Q: The target is methylmalonyl-CoA epimerase from the TACK group: MDLSHINQVYYIISQIFIALHLFYIMMSDYRIIGLEEVVIAVKDVSKAGKFFSEVLGINFNYSWILEHEGIKILSSKLDDTQFQLMEPISEESTVYKFIMKRGEGIHHIAFRVEGLENLINRLRDLGIRIIPDKPVKIRNPHGEGWLKYIFIHPKDAYGTLIEFIEYSDE

The starting binder is a nanobody, numbered sequentially along its chain: QVQLVESGGGLVQAGGSLRLSCAASGFIFGRNALAWYRQAPGKEREWVAAINLFDGSTKYADSVKGRFTISRDNAKNTVYLQMNSLKPEDTAVYYCYVAPFGEYWGQGTQVTVSA

Computed backbone of the complex, before any changes:
């Protein structure tokens, strides 16, 4: 076997390896398909709302009070993402307790995913804490079908409470 | 704890109208949506309509589009289902549903549409 044939074999093997690696990437059994929610806890939605609208250009289309939760919400839909500011109007609110302990900032974010069970398996393989231990399946509150969700613990996510949501017909 | 109270059901002739109410109490966090479901005798519970409580957007099952309207009272934790042009096929127990920390159903209100 001469050197030219050996070089051809190595080239072919390397191209096969590259193609298999790219094919493996394309066959991922899960993916993030959107950012569902970004929720920011603030002391005053009027002041924070002015900052986000007048300085950053985010228009809030919805304002709401959840009396039993003791919170006021200012909401914008940026493409398919709900961008929300939450102000506690009661010291019994979980948002008030969050701000007193952590300050103002991102309360949580939620990603919309496909292949949630496969994502969970990868998180477990990496030793990342999930809450609860198994995904919760409920009827979709936004429409027909089902919703599955799970959280990862903020200590494993750079201090951020992260949710993963999968919608399905079945 | 979240509690849901439906009202407004009853007997109505075909072509008539009813307005259902769902009064929600307790915490609604993270999902901020309310849906109406219905269950006819001998059938599975089926989705009817939903409203997003943050942005007010609505969705409807094909069977009720153009006849039913879901809405919210901005001053109260109450969601309405306005049902117009009612048909005998709309006869069912109607339930409101929220899912802040798992599934919460009301006890249901009967709607009966006579021919």
């Amino acid at each position: 076997m001469d050197l030219s044939h050996i070089n051809q074999v190595y080239y072919i093997i390397s191209q096969i390896f590259i193609a298999l690696h790219l094919f493996y990437i394309m066959m991922s059994d899960y993916r993030i398909i959107g950012l569902e929610e970004v929720v920011i806890a603030v002391k005053d939605v009027s002041k924070a709302g002015k900052f986000f609208s007048e300085v950053l250009g985010i228009n809030f289309n919805y304002s709401w009070i959840l009396e039993h939760e003791g919170i006021k919400i200012l909401s914008s839909k940026l493409d398919d993402t709900q961008f929300q500011l939450m102000e506690p109007i009661s010291e019994e609110s979980t948002v008030y307790k969050f701000i007193m302990k952590r300050g103002e900032g991102i309360h949580h974010i939620a990603f919309r995913v496909e292949g949630l069970e496969n994502l969970i398996n990868r998180l477990r393989d990496l030793g990342i804490r999930i809450i609860p231990d198994k995904p919760v399946k409920i009827r979709n509150p936004h429409g027909e079908g089902w919703l599955k969700y799970i959280f990862i613990h903020p200590k494993d996510a750079y201090g951020t409470l992260i949710e993963f949501i999968e919608y399905s017909d079945e | 704890q979240v509690q849901l109270v439906e009202s407004g059901g009853g007997l109505v002739q075909a072509g008539g109208s009813l307005r259902l109410s769902c009064a929600a109490s307790g915490f609604i966090f993270g999902r901020n949506a309310l849906a109406w479901y219905r269950q006819a005798p001998g059938k599975e519970r089926e989705w009817v309509a939903a409203i997003n409580l943050f942005d007010g957007s609505t969705k409807y099952a094909d069977s009720v589009k153009g006849r039913f309207t879901i809405s919210r009272d901005n001053a109260k934790n109450t969601v309405y289902l306005q049902m117009n042009s009612l048909k005998p096929e709309d006869t069912a127990v109607y339930y409101c549903y929220v899912a802040p920390f798992g599934e919460y159903w009301g006890q249901g209100t009967q709607v009966t549409v006579s021919a």

A: All structures and binding outcomes here are model predictions, not experimental findings.

Q: What happens with the nanobody's alanine 33 to glycine in CDR1, plus leucine 53 to valine and phenylalanine 54 to leucine in CDR2?

A: The design ranks better and becomes the template for further edits. Val53 rests against target Trp64, which leucine only grazed. Position 33 loosens its contact with target Pro141 and His142, position 54 gives up packing on target Ser75 and Gln84, and binder Phe29 moves from target Met86 and His108 to Leu66. Smaller side chains may ease the fit, but no single edit can be credited.

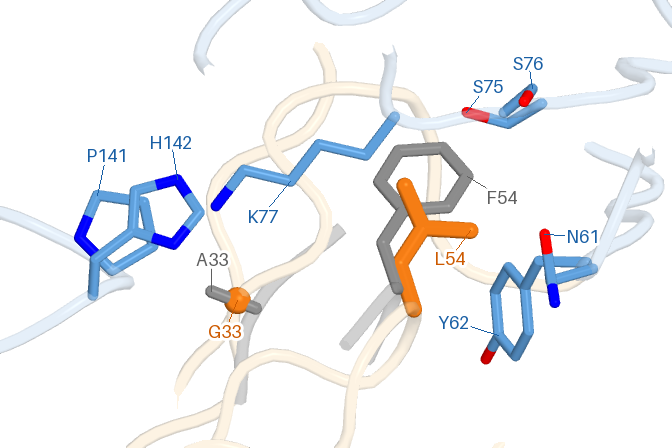
Phenylalanine 54 to leucine and alanine 33 to glycine near target Tyr62, Ser75, Pro141 and His142, with old side chains gray, new ones orange and target residues blue. The close-ups each come from a single predicted structure, whose polar contacts are dashed; the discussion ignores those that don't recur across predictions.

Q: And glycine 30 to phenylalanine, in CDR1?

A: It scores level with the template, which stays. Glycine had no steady contact; the ring lies against target His108 without a net gain.

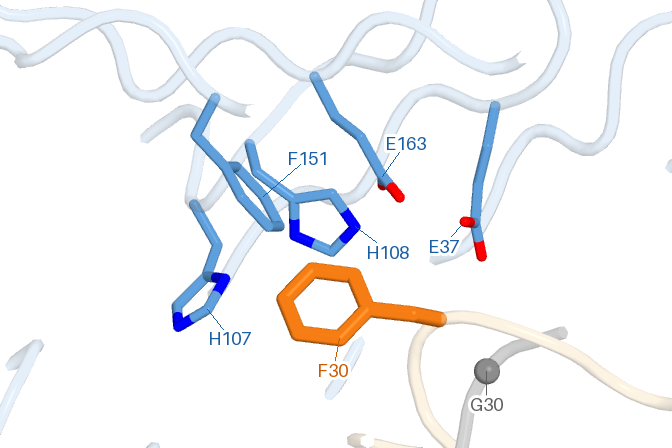
Glycine 30 to phenylalanine near target His107 and His108.

Q: How does isoleucine 28 to tryptophan, also in CDR1, fare?

A: It ranks far worse and is dropped, with no reliable pose. Ile28 had no steady target contact, so lost contacts cannot explain this; the bulky indole may disturb the loop.

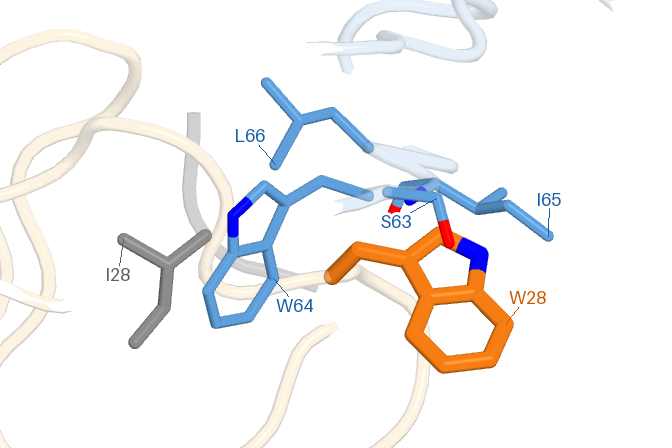
Isoleucine 28 to tryptophan, overlaid near target Trp64 and Leu66.

Q: What about glycine 33 to leucine, asparagine 52 to methionine in CDR2, and glycine 102 to serine in CDR3?

A: That scores far below the template and is discarded. The original residues only brushed the target: Gly33 at Pro141 and His142, Asn52 at His142, Gly102 at Tyr149. Larger replacements might crowd the interface, but the variant's placement is uncertain.

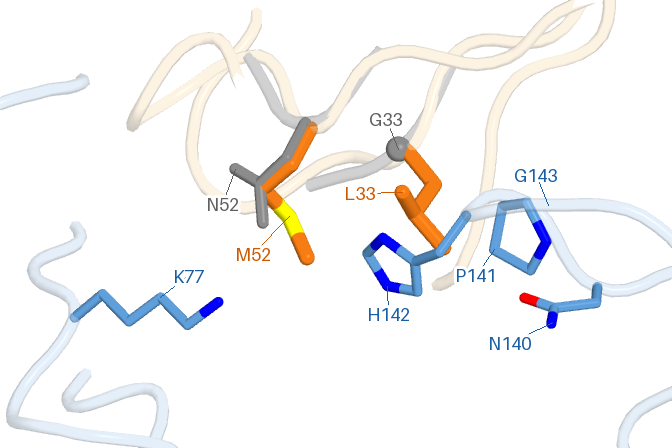
Glycine 33 to leucine and asparagine 52 to methionine, overlaid near target Pro141 and His142.

Q: Within CDR1, what of glycine 26 to phenylalanine, phenylalanine 27 to glutamate and glycine 33 to serine?

A: The ranking is far worse, so the template holds. Positions 26 and 27 had no steady contacts and 33 only slight ones. No convincing complex emerges, perhaps because replacing glycines restricts the loop's shape.

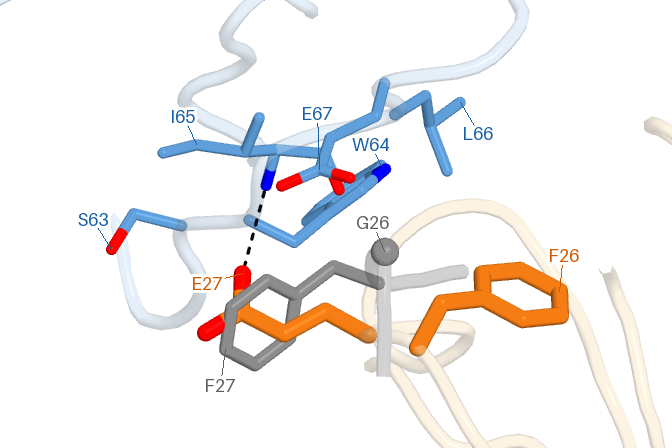
Phenylalanine 27 to glutamate and glycine 26 to phenylalanine near target Trp64 and Leu66.

Q: And phenylalanine 27 to leucine, glycine 33 to lysine and glycine 102 to aspartate?

A: This set also ranks far worse and is left behind, without a dependable pose. These positions had little or no contact. Gly33 may have little room beside target Pro141 and His142, though it never changes alone.

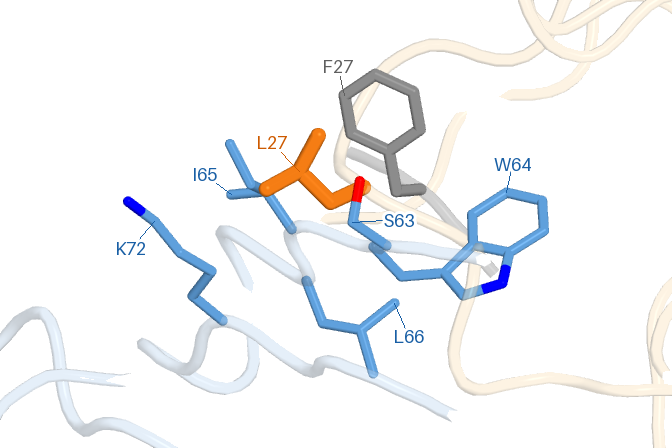
Phenylalanine 27 to leucine, overlaid near target Trp64 and Leu66.

Q: What comes of alanine 35 to phenylalanine in CDR1, with alanine 99 to serine and glutamate 103 to aspartate in CDR3?

A: They score far below the template and are dropped; the binder cannot be placed reliably. Ala35 grazed target Pro141 and Ala99 packed against it. Glu103 lay against target Ile138 and held Arg139 by a salt bridge and a hydrogen bond to its backbone. Aspartate may be too short for that, while added bulk or polarity may not suit the proline.

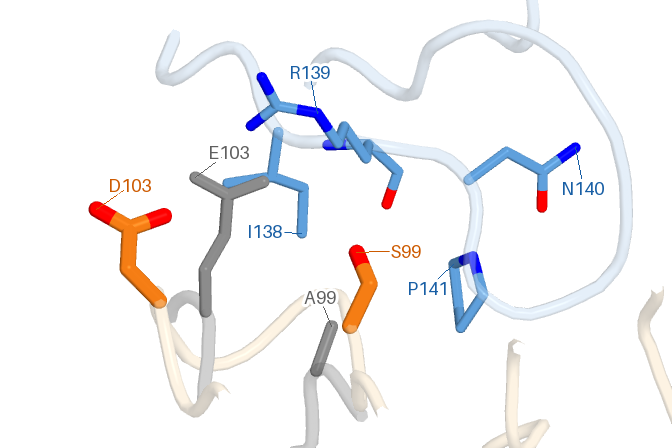
Glutamate 103 to aspartate and alanine 99 to serine, overlaid near target Arg139 and Pro141.

Q: How about glycine 33 to leucine, asparagine 52 to threonine and leucine 54 to threonine?

A: Far worse in rank, with no trustworthy pose, so none is kept. Positions 33 and 52 lightly touched target His142, and Leu54 brushed target Tyr62 and Ser75. Such faint contacts do not identify the cause.

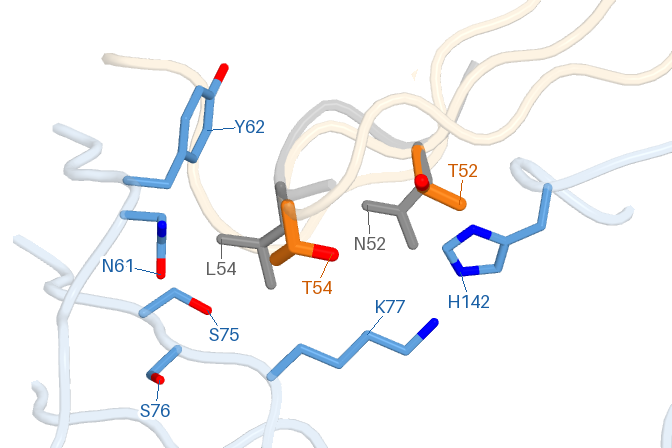
Leucine 54 to threonine and asparagine 52 to threonine, overlaid near target Tyr62 and His142.

Q: And glycine 26 to valine, leucine 54 to phenylalanine and, in CDR3, tyrosine 97 to tryptophan?

A: The variant ranks far worse and is set aside, its pose unresolved. Tyr97 packed against target Arg139 and Pro141 and hydrogen-bonded to the arginine's backbone. Tryptophan lacks that hydroxyl, a plausible cost, though Gly26 and Leu54, with little or no contact, change too.

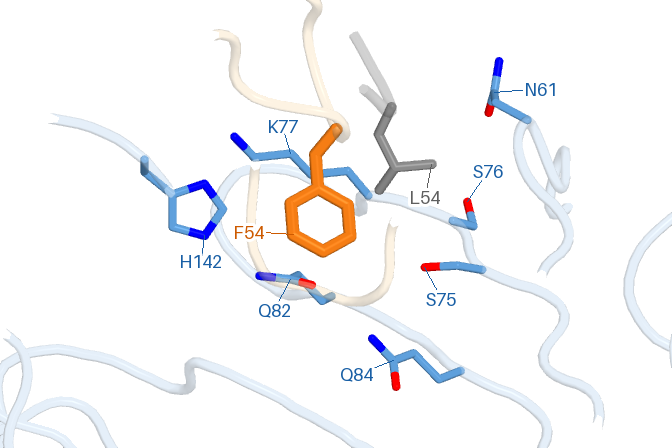
Leucine 54 to phenylalanine, overlaid near target Ser75 and Gln84.

Q: What does asparagine 52 to serine do alone?

A: It scores far below the template and is not kept. Asn52 only skimmed target His142, yet the pose becomes unreliable. Methionine and threonine also appeared in low-ranking variants, suggesting that asparagine supports CDR2's shape.

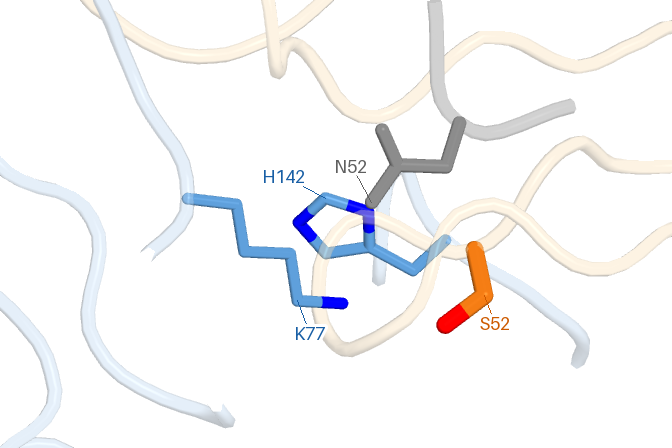
Asparagine 52 to serine, overlaid near target Lys77 and His142.

Q: And proline 100 to glycine, in CDR3?

A: This ranks far better and becomes the template. Proline had no steady contact and glycine just brushes target Ile138, so the benefit seems indirect: a freer backbone may let the binder resettle. Binder Phe101 gains a backbone hydrogen bond to target Tyr149, while binder Asn32 and Asp55 meet target Gln82 and Lys77, respectively. Binder Phe29 leaves target Leu66.

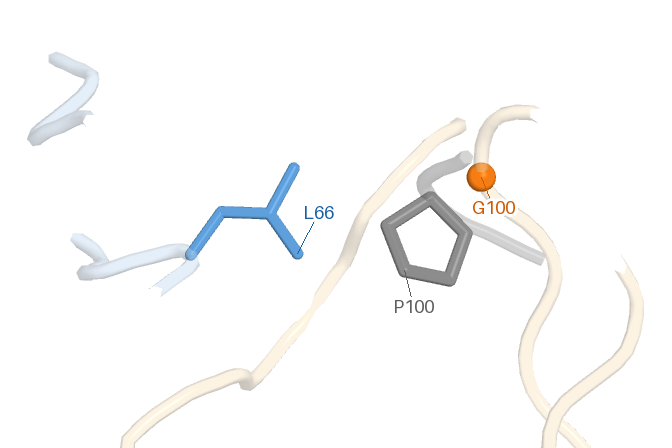
Proline 100 to glycine, shown with target Leu66.

Q: What about arginine 31 to threonine and asparagine 32 to glutamine in CDR1, with alanine 99 to valine?

A: The design scores far below the template and is dropped, lacking a credible pose. Arg31 formed salt bridges with target Glu37 and Glu163, packed against Pro141 and Leu147, and hydrogen-bonded to His142 through its backbone. Threonine has neither the charge nor the reach. Asn32's hydrogen bond to target Gln82 and Ala99's fit against target Pro141 may also suffer.

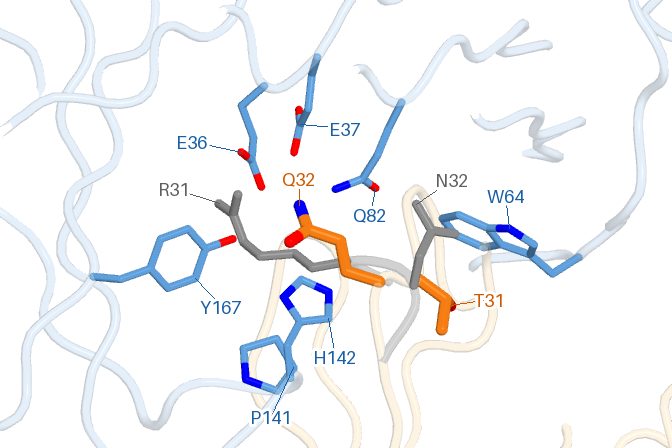
Arginine 31 to threonine and asparagine 32 to glutamine, overlaid near target Glu37 and Gln82.

Q: How does phenylalanine 101 to tyrosine, in CDR3, compare?

A: It scores above the template and replaces it. The residue keeps its packing on target Tyr149 and Phe151 and its backbone bond to Tyr149. The added hydroxyl hydrogen-bonds to target His108, which probably helps. Binder Ala24 also meets target Trp64, and binder Asn32 bonds to target Gln84.

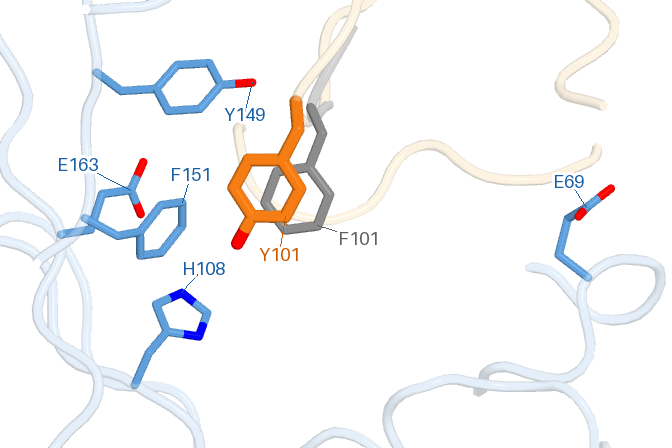
Phenylalanine 101 to tyrosine near target His108, Tyr149 and Phe151.

Q: And phenylalanine 27 to leucine, glycine 30 to phenylalanine and glutamate 103 to serine?

A: Together they rank far worse and are discarded. The binder shifts, losing the contacts Ala24 and Asn32 just gained. Phe27 packed against target Leu66 and Glu69, whereas leucine only grazes Leu66. Position 30 trades light contacts with target Glu37, Gln82 and Gln84 for one with Ile73. Ser103 loses the salt bridge and hydrogen bond to target Arg139; like the aspartate round, this hints that glutamate's reach matters.

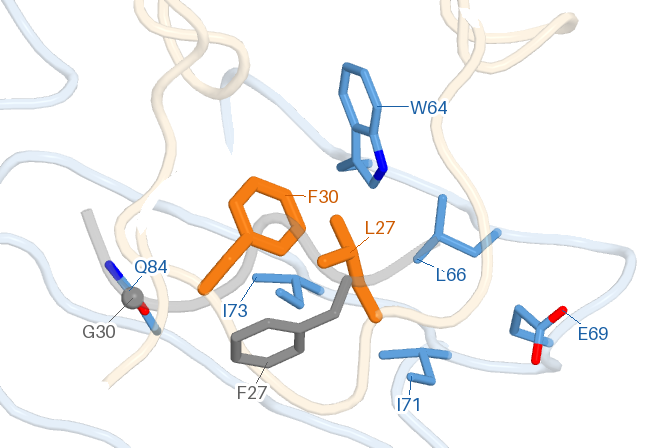
Phenylalanine 27 to leucine and glycine 30 to phenylalanine near target Leu66, Glu69 and Ile73.

Q: What of phenylalanine 29 to isoleucine, in CDR1?

A: It falls far below the template, which stands. Phe29 nestled against target Ile73 and Met86, and no reliable pose forms with isoleucine. Being hydrophobic is apparently not enough; the ring's size and flatness probably count.

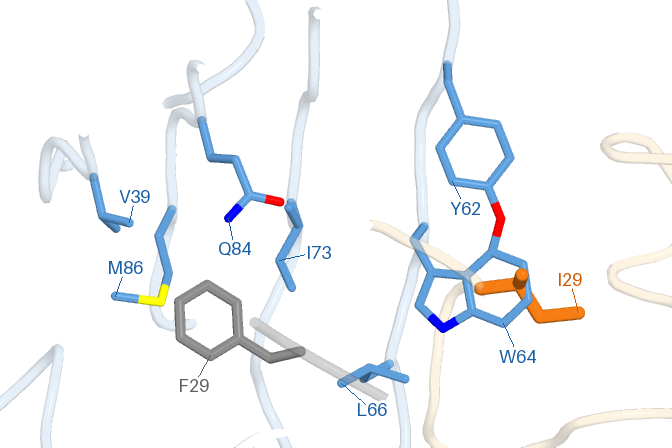
Phenylalanine 29 to isoleucine, overlaid near target Ile73 and Met86.

Q: And aspartate 55 to tryptophan, in CDR2?

A: That ranks far worse and is not kept. Tryptophan lies against target Lys77 and Gln82 but cannot make aspartate's salt bridge to Lys77. The binder moves, and its Ala24 and Asn32 lose contacts with target Trp64, Gln82 and Gln84. Charge pairing seems more useful here than bulk.

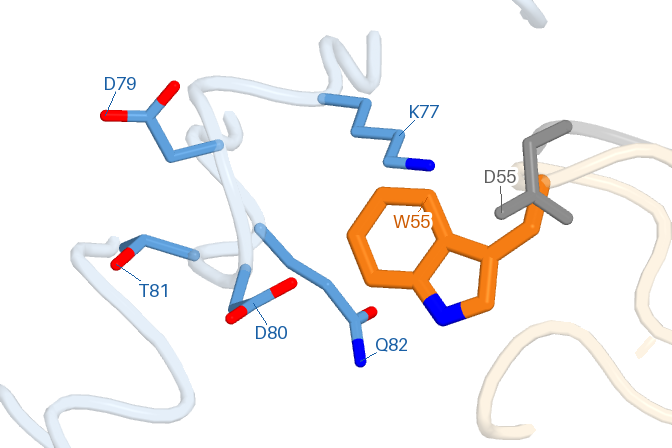
Aspartate 55 to tryptophan near target Lys77 and Gln82.

Q: What happens with glycine 30 to phenylalanine, asparagine 32 to glycine and leucine 34 to methionine, all in CDR1?

A: The design ranks better and becomes the template. Position 30, previously in light contact, now packs against target Tyr62. The backbones of Phe30 and Gly32 hydrogen-bond to target Gln82, replacing Asn32's bonds to Gln82 and Gln84. Met34 only grazes target Pro141, losing leucine's backbone bond. In the binder's framework, Asn74 bonds to target Asn61's backbone, and Asn77 leaves target Trp64 to bond with Tyr62 and Ser63's backbone. Phe30 brought no gain in earlier rounds, so its value may depend on its neighbors.

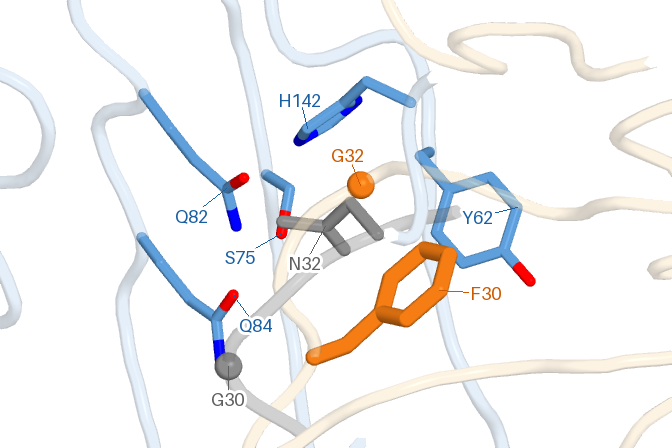
Asparagine 32 to glycine and glycine 30 to phenylalanine near target Tyr62 and Gln82.

Q: Which design is best overall?

A: This last template ranks far better than the start, with a confidently predicted interface. It carries Phe30, Gly32, Gly33, Met34, Val53, Leu54, Gly100 and Tyr101: QVQLVESGGGLVQAGGSLRLSCAASGFIFFRGGMAWYRQAPGKEREWVAAINVLDGSTKYADSVKGRFTISRDNAKNTVYLQMNSLKPEDTAVYYCYVAGYGEYWGQGTQVTVSA

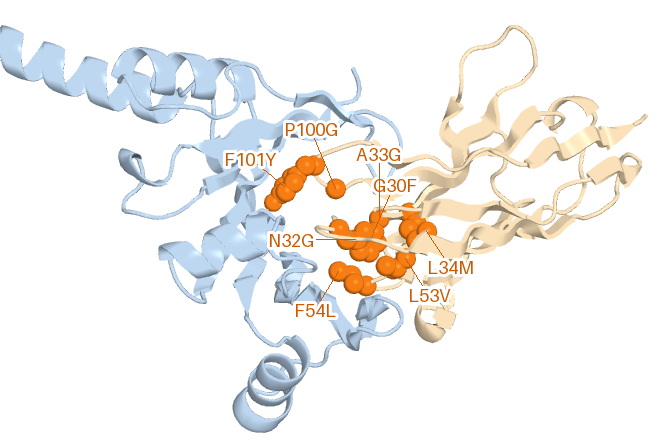
The whole final complex, with the target pale blue, the binder pale orange and side chains that differ from the start as orange spheres.

Q: What does this target want from a binder?

A: The predictions favor an aromatic ring at binder position 29, finally against target Glu37, Val39, Met86 and His108, and tyrosine at 101 to pack against target Tyr149 and Phe151 while bonding to His108. They favor flexible glycine at 100, asparagine at 52, and aspartate at 55 opposite target Lys77.

With support only from contacts and combined edits, they also favor arginine at 31 for target Glu37 and Glu163, Tyr97 and Glu103 for target Arg139, and small residues at 33 and 99 beside target Pro141. Binder Phe30, Val53 and Leu54 supply hydrophobic cover for target Tyr62.

They argue against tryptophan at 28 or 55, giving up salt bridges, and assuming that a residue with little target contact is free to change.